# Side-chain changes in a minibinder against a Nocardia Asp23 family protein

Target, an Asp23 family protein from Nocardia: MTADELIDRIVAAIDAVDGLRPTVPAGVALPDWVPRLGPHSAVDVAAEAVEIRVTATALPLPPLLDRLSAAVKEILAPTPWAAARLRIVVTDLDAGALDTTGRDDSRPAVS

Starting binder: SYYALALYDADGNVLLGGEVGDPDEEEAKRRLQRLVNAAAEIFKEYRAQGRPYRLEIIFEDPPN

The predicted pose of the binder on its target:
């Protein structure tokens, strides 16, 4: 498996976690003829480390990080990157995440 | 697992920050979420005022 194929799978794993999305650099509105940085720019793969940059669209954050970490570890396990350190960086909280902090997350009782 | 959070203003001053470690992983997650909630309140204030900020919440897992 190539690094590009690995990155594709990791981006798909981010998209599969409801509440996270890949952080694409805050691109100004660019002309269509300029190549855009896609979600692949959220993932850096090196021999001993994989770094993933995400934006949270919901909270609480720890369950989202757990789901992403578990999915990425399964992707890495059969590859040469199985021993790589996994680093996830949340670079932003969007409006959906901020609305969650103002909701009834402290409600007791029935889940 | 290692967790950290840093929230910066435009000048690079730290508005909120902390490393989160605990032998009890669930306690570490609770502490992280408290920092995230505090950061979110600052976020709401800065967004309302149109002020710039930069966030880094770091999660590192050891290799398998």
């Amino acid at each position: 498996m190539t690094a590009d194929e690995l990155i594709d799978r990791i981006v798909a794993a981010i998209d599969a976690v409801d509440g996270l999305r890949p952080t694409v650099p805050a691109g100004v509105a660019l002309p269509d003829w300029v190549p855009r940085l896609g979600p692949h720019s959220a993932v850096d793969v090196a021999a001993e480390a994989v770094e993933i940059r995400v934006t949270a669209t919901a909270l609480p954050l720890p369950p989202l990080l757990d789901r992403l970490s578990a999915a990425v570890k399964e992707i890495l396990a059969p590859t040469p990157w199985a021993a790589a350190r996994l680093r996830i960086v949340v670079t932003d909280l969007d409006a959906g995440a901020l609305d969650t902090t103002g909701r009834d997350d402290s409600r007791p009782a029935v889940s | 697992s290692y967790y950290a959070l840093a929230l910066y203003d435009a000048d690079g001053n730290v508005l909120l920050g902390g490393e989160v470690g605990d032998p009890d992983e669930e306690e570490a997650k609770r502490r992280l979420q408290r920092l995230v909630n505090a950061a979110a309140e600052i976020f709401k204030e800065y967004r309302a005022q149109g002020r710039p900020y930069r966030l880094e919440i770091i999660f590192e897992d050891p290799p398998n």

Every structure and every effect on binding described here was computed rather than measured.

## The paired strands and the adjoining loop

Round 1 combined Leu55→Met and Glu60→Lys, and the pair was predicted to be very harmful. Both positions lay on the binder's third strand, which paired with a target strand. Met55 kept leucine's contacts with target Thr91, Asp92 and Leu93, but Lys60 gave up glutamate's salt bridges to target Arg85 and Arg87. The binder's following loop also lost contact with target Leu86 and Ala83. Placing a positive charge beside arginines was the likelier cause, although the changes were not separated.

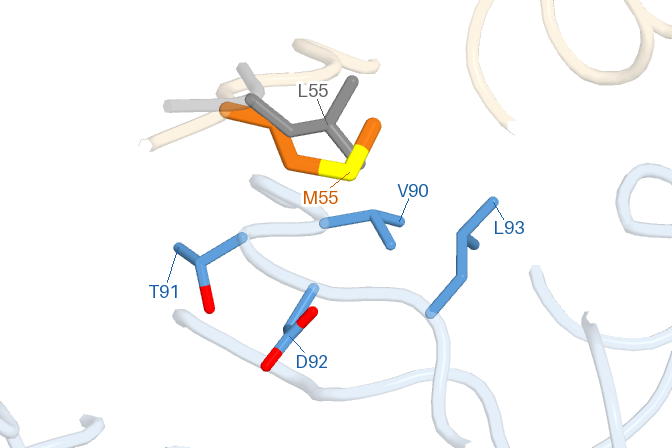
Leu55→Met beside target Thr91, Asp92 and Leu93, with the old side chain in gray, the new one in orange and target residues in blue. These views use one predicted model apiece and draw its polar contacts as dashes; the text goes by what most predictions agree on, which may be fewer bonds.

In round 2, Glu41→Gln and Phe59→Leu were predicted to be harmless but no improvement, so the starting binder remained the parent sequence. Position 41, on the binder's helix, only grazed target Thr101 in either form. Leu59 no longer reached target Ser69, yet it still rested against Leu65 and Ile88 and kept the backbone hydrogen bond to Ile88, suggesting that a smaller hydrophobic residue could serve here.

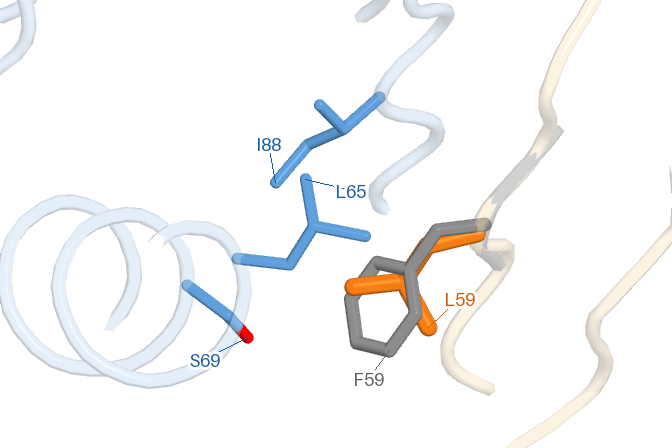
Phe59→Leu with target Leu65, Ser69 and Ile88.

Round 3 introduced Leu32→Ile and Asp61→Pro, which together were predicted to be helpful and entered the parent sequence. Position 32, on the helix, made only marginal contact before and after. In the binder's loop, Asp61 had formed a salt bridge with target Lys73 and hydrogen bonds with Ser69 and the Leu86 backbone. Pro61 simply nestled against those residues, while the backbone of binder Pro62 gained a hydrogen bond to Lys73 and binder Val36 reached target Leu61. Proline may have stiffened the loop in a useful shape, offsetting losses that included binder Glu60's salt bridge to target Arg85, but neither change could be credited alone.

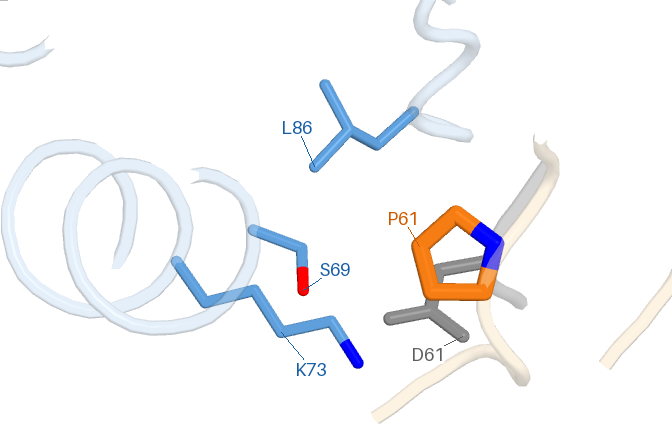
Asp61→Pro with target Ser69, Lys73 and Leu86.

## The helix face

Gln33→Trp, in round 4, was predicted to be harmful. Gln33 had lain against target Pro60 and Pro62 while hydrogen bonding to the backbone of Leu61 between them. Tryptophan contacted target Leu59 and Pro60 instead and lacked that bond. A slender amide apparently suited this stretch of backbone better than a bulky ring.

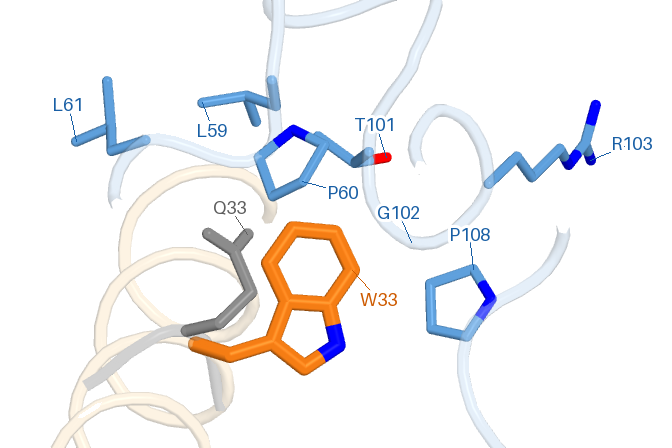
Gln33→Trp with nearby target residues, including Leu59, Pro60 and Leu61.

Round 5 paired Glu41→Lys with Phe43→Tyr, a combination predicted to be neutral and not carried forward. Lys41 had no lasting contact with the target. Tyr43 preserved phenylalanine's packing against target Leu93 and Leu98 and added hydrogen bonds to Asp92 and the Leu93 backbone. Those bonds may only have repaid the cost of taking a hydroxyl group out of water.

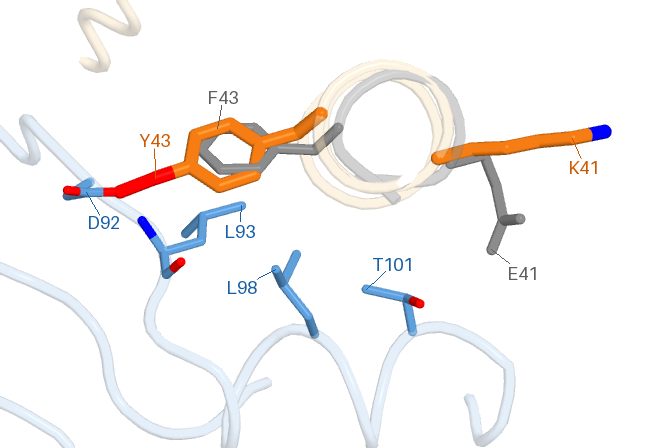
Phe43→Tyr and Glu41→Lys with target Asp92, Leu93, Leu98 and Thr101.

## Across the helix and strand

The changes of round 6, Lys44→Ile and Leu55→Ser, were predicted to be harmless, and the parent sequence stayed as it was. Ile44 still touched target Leu98 but lost lysine's hydrogen bonds to the Leu98 backbone and Thr101. Ser55 exchanged leucine's packing for a hydrogen bond to the backbone of target Thr91, and binder Tyr53 gained one to target Asp92. The new polar contacts may have balanced the losses.

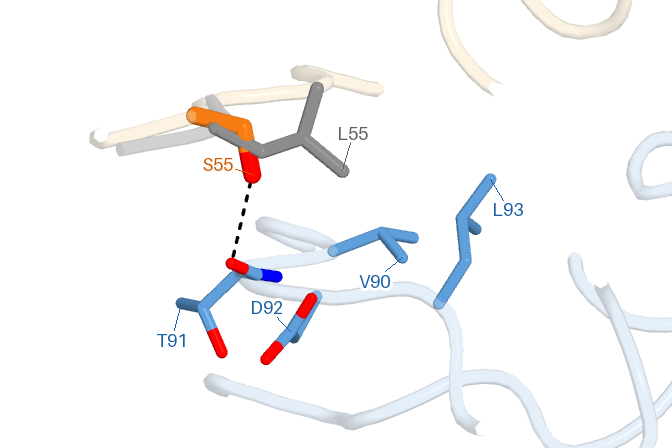
Leu55→Ser with target Val90, Thr91, Asp92 and Leu93.

Round 7 tried Phe59→Tyr, which was predicted to make no real difference. Tyrosine met target Leu65 and Ile88 as phenylalanine had, and the strand pairing held. Elsewhere, binder Tyr3 gained contact with target Leu65 while binder Val36 lost contact with target Leu61. The added hydroxyl found no partner on the target, which may explain the lack of benefit.

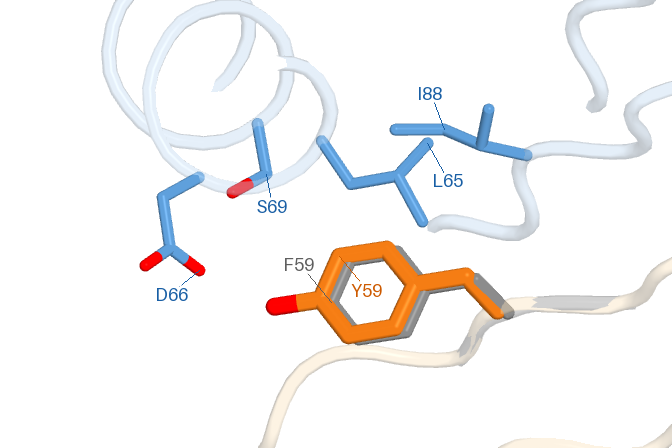
Phe59→Tyr with target Leu65, Asp66, Ser69 and Ile88.

In round 8, Tyr3→Ile together with Ile58→Glu was predicted to be harmful. On the binder's first strand, position 3 lost its faint contact with target Leu65. Ile58 had leaned on target Arg87 and Val89, whereas Glu58 left Val89 and formed a salt bridge with Arg87. Binder Glu60 meanwhile lost its own bridge to that arginine. The new glutamate thus seemed to displace an existing interaction while sacrificing hydrophobic contact, though the change at position 3 may also have contributed.

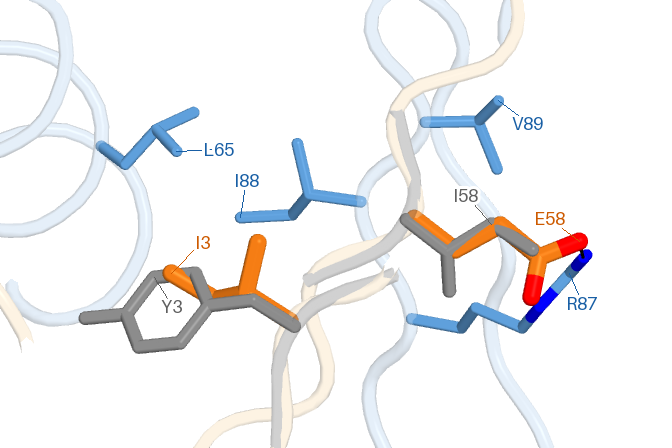
Ile58→Glu and Tyr3→Ile with target Leu65, Arg87, Ile88 and Val89.

Lys29→Trp, on the helix, followed in round 9 and was predicted to be harmful. Lysine had both rested on target Pro62 and formed a salt bridge with Asp66. Tryptophan covered target Pro62 and Pro63 but offered no charge, and binder Val36 parted from target Leu61. The extra nonpolar contact apparently could not replace the salt bridge.

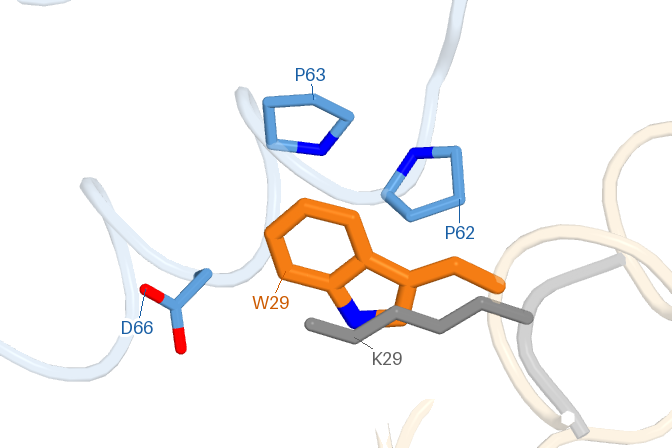
Lys29→Trp with target Pro62, Pro63 and Asp66.

Round 10 tested Leu55→Ser alone; it was predicted to be harmless but was not kept. Serine again traded packing along target Thr91, Asp92 and Leu93 for a hydrogen bond to the Thr91 backbone, while binder Lys44 lost its bond to the backbone of target Leu98. This suggested that position 55 did not require a large hydrophobic side chain.

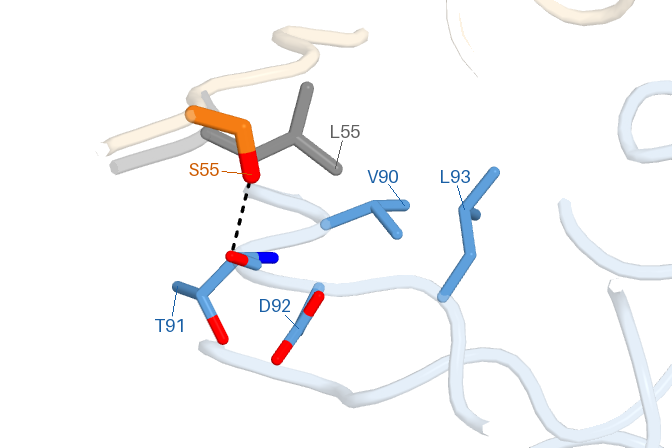
Leu55→Ser alongside the target segment from Val90 to Leu93.

For Gly17→Ala and Phe59→His, in round 11, the prediction was neutral. Position 17, on the binder's second strand, had no persistent target contact with either residue. His59 retained the packing against target Leu65 and Ile88 and the backbone bond to Ile88. Leucine and tyrosine had done the same, so these shared contacts probably mattered more than the exact side chain.

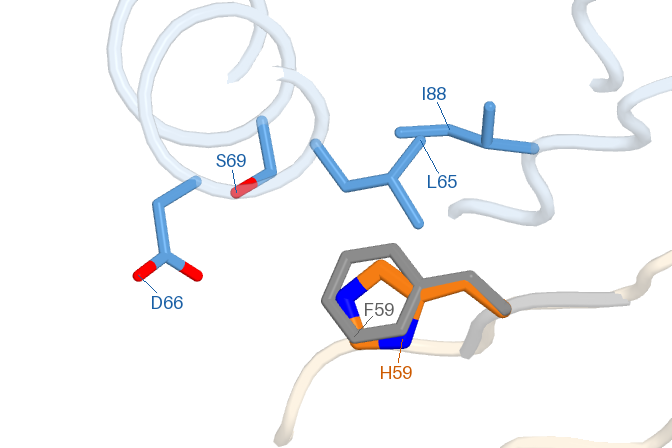
Phe59→His with target Leu65, Asp66, Ser69 and Ile88.

Round 12 made the change Lys29→Arg, predicted to be harmless, with no gain over lysine. Arginine kept both the contact with target Pro62 and the salt bridge to Asp66. Binder Val36 lost contact with target Leu61 here too, which pointed to the missing charge as the better explanation for tryptophan's result.

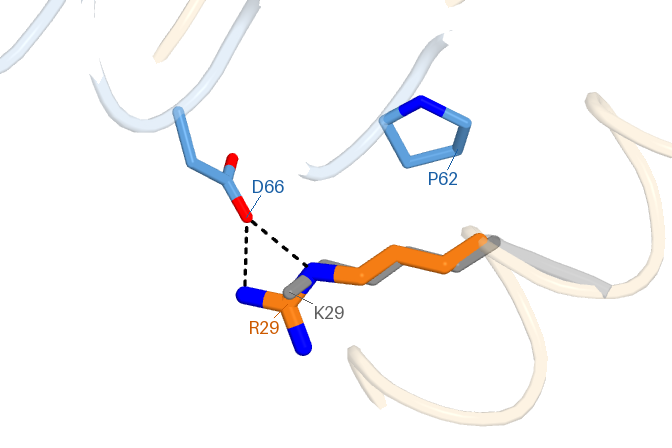
Lys29→Arg with target Pro62 and Asp66.

## The binder's tail and the far end of its helix

Asn64→Asp, in round 13, was predicted to be neutral and left the parent sequence unaltered. The binder's terminal asparagine had touched target Lys73, but aspartate made no stable contact despite its complementary charge. A chain end may be too mobile to hold a salt bridge.

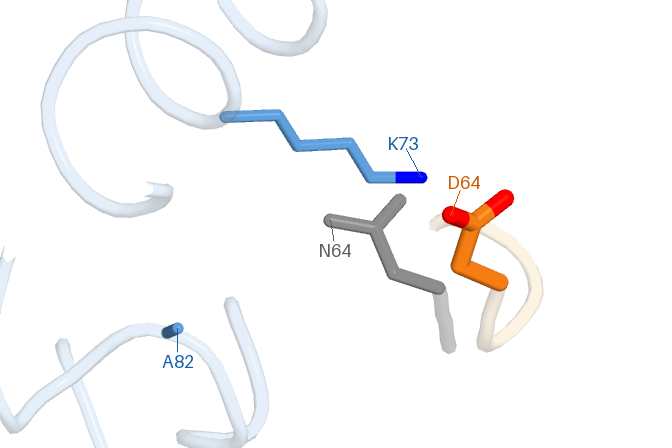
Asn64→Asp with target Lys73 and Ala82.

Round 14 combined Gly21→Ile and Lys44→Glu. The pair was predicted to be helpful, and both joined the parent sequence. Position 21, in a binder loop, did not engage the target before or after. Glu44 stayed against target Leu98 but lost lysine's hydrogen bonds and its contact with Thr101. The contacts did not explain the improvement, and neither change was tested alone.

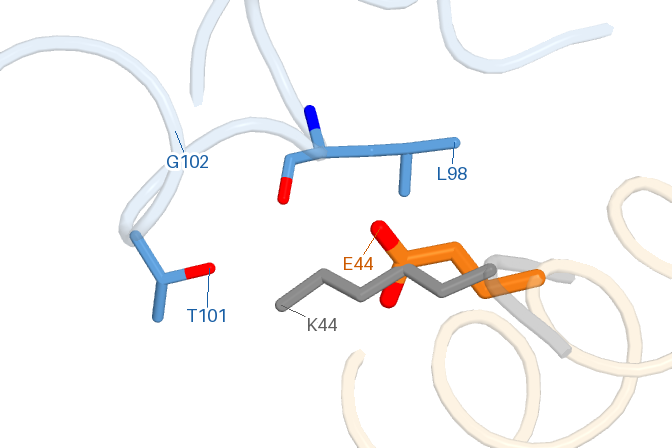
Lys44→Glu with target Leu98, Thr101 and Gly102.

In round 15, Phe43→Ile was predicted to be helpful and was carried forward. Isoleucine met the same target residues as phenylalanine, Leu93 and Leu98, but the surrounding contacts shifted. Binder Ala40 reached target Thr101, binder Arg47 reached target Asp94, and binder Tyr53 hydrogen bonded to target Asp92, while binder Glu44 left Leu98. A side chain smaller than phenylalanine or tyrosine may have let this end of the helix settle more snugly.

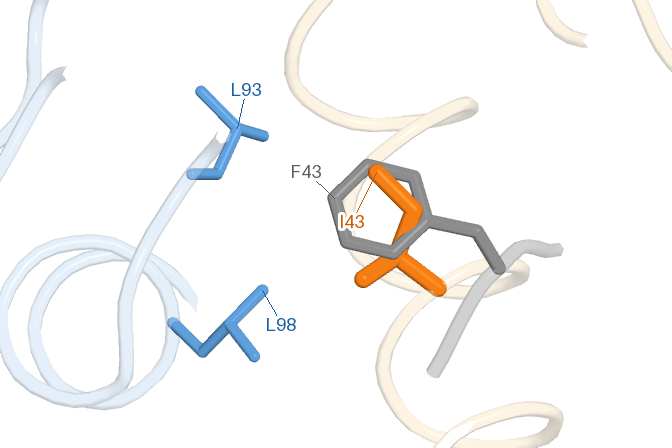
Phe43→Ile with target Leu93 and Leu98.

## The middle of the paired strands

Round 16 applied Phe59→Tyr to this parent sequence, where it was predicted to be harmless but was not adopted. The contacts with target Leu65 and Ile88 persisted, as did the backbone bond, and binder Glu44 regained contact with target Leu98. Once more the hydroxyl seemed to add nothing.

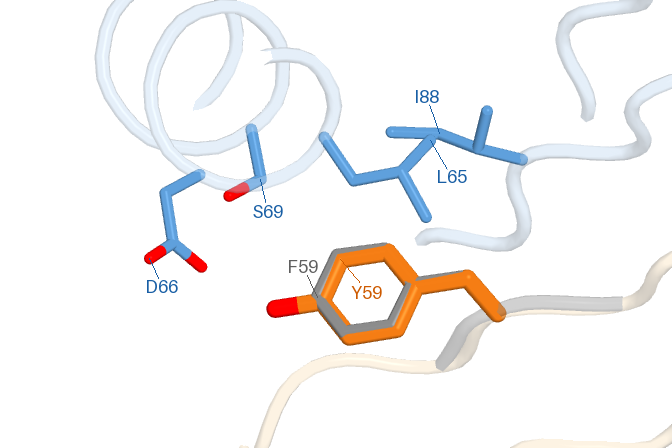
Phe59→Tyr among target Leu65, Asp66, Ser69 and Ile88.

Ile58→Val, in round 17, was predicted to be neutral, so isoleucine stayed. Both side chains lay against target Arg87, and binder Glu44 picked up a contact with target Arg103. Valine shares isoleucine's branched, strand-favoring shape, which probably made the missing carbon unimportant.

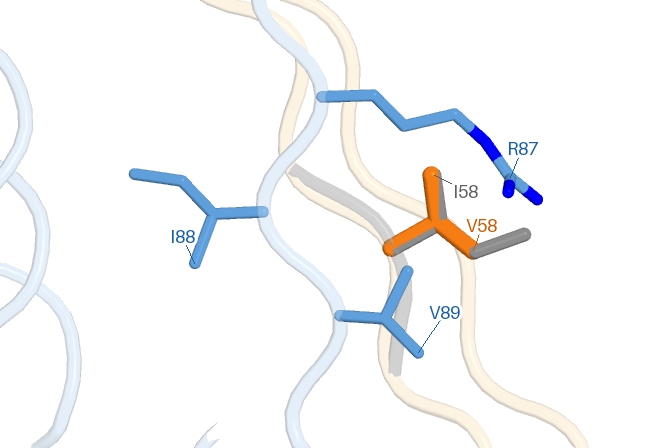
Ile58→Val with target Arg87, Ile88 and Val89.

## The whole interface

The best design was the parent sequence set in round 15, carrying Gly21→Ile, Leu32→Ile, Phe43→Ile, Lys44→Glu and Asp61→Pro. It was predicted to bind far better than the starting binder, with a confidently modelled interface.

Its sequence: SYYALALYDADGNVLLGGEVIDPDEEEAKRRIQRLVNAAAEIIEEYRAQGRPYRLEIIFEPPPN

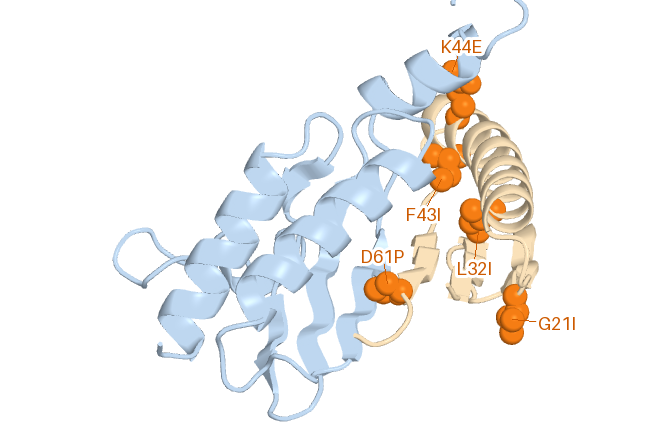
The final complex, with the target in pale blue, the binder in pale orange and side chains that differ from the start as orange spheres.

The predictions favored a binder strand whose backbone paired with target Val90 and Ile88 through positions 57 and 59. Binder Ile57 lay against target Leu61 and Val90, while position 59 covered target Leu65 and Ile88 about equally well as Phe, Leu, Tyr or His. Beside target Arg87, the preferred arrangement was Ile or Val at binder position 58 and Glu at 60. Position 55 accepted either Leu or Ser.

On the binder's helix, the predictions favored a positive charge at 29 for target Asp66, glutamine at 33 for the backbone of target Leu61, and isoleucine over an aromatic ring at 43 for target Leu93 and Leu98. Binder Arg47 and Tyr53 supplied polar partners for target Asp92. The binder's Pro61 with Ile32, and Glu44 with Ile21, were supported only as pairs.

The predictions disfavored tryptophan at binder positions 29 and 33 and, less certainly because other changes accompanied them, lysine at 60 and glutamate at 58. Each of these cost an existing salt bridge or hydrogen bond to target Asp66, Leu61 or Arg87, interactions that the best design retained.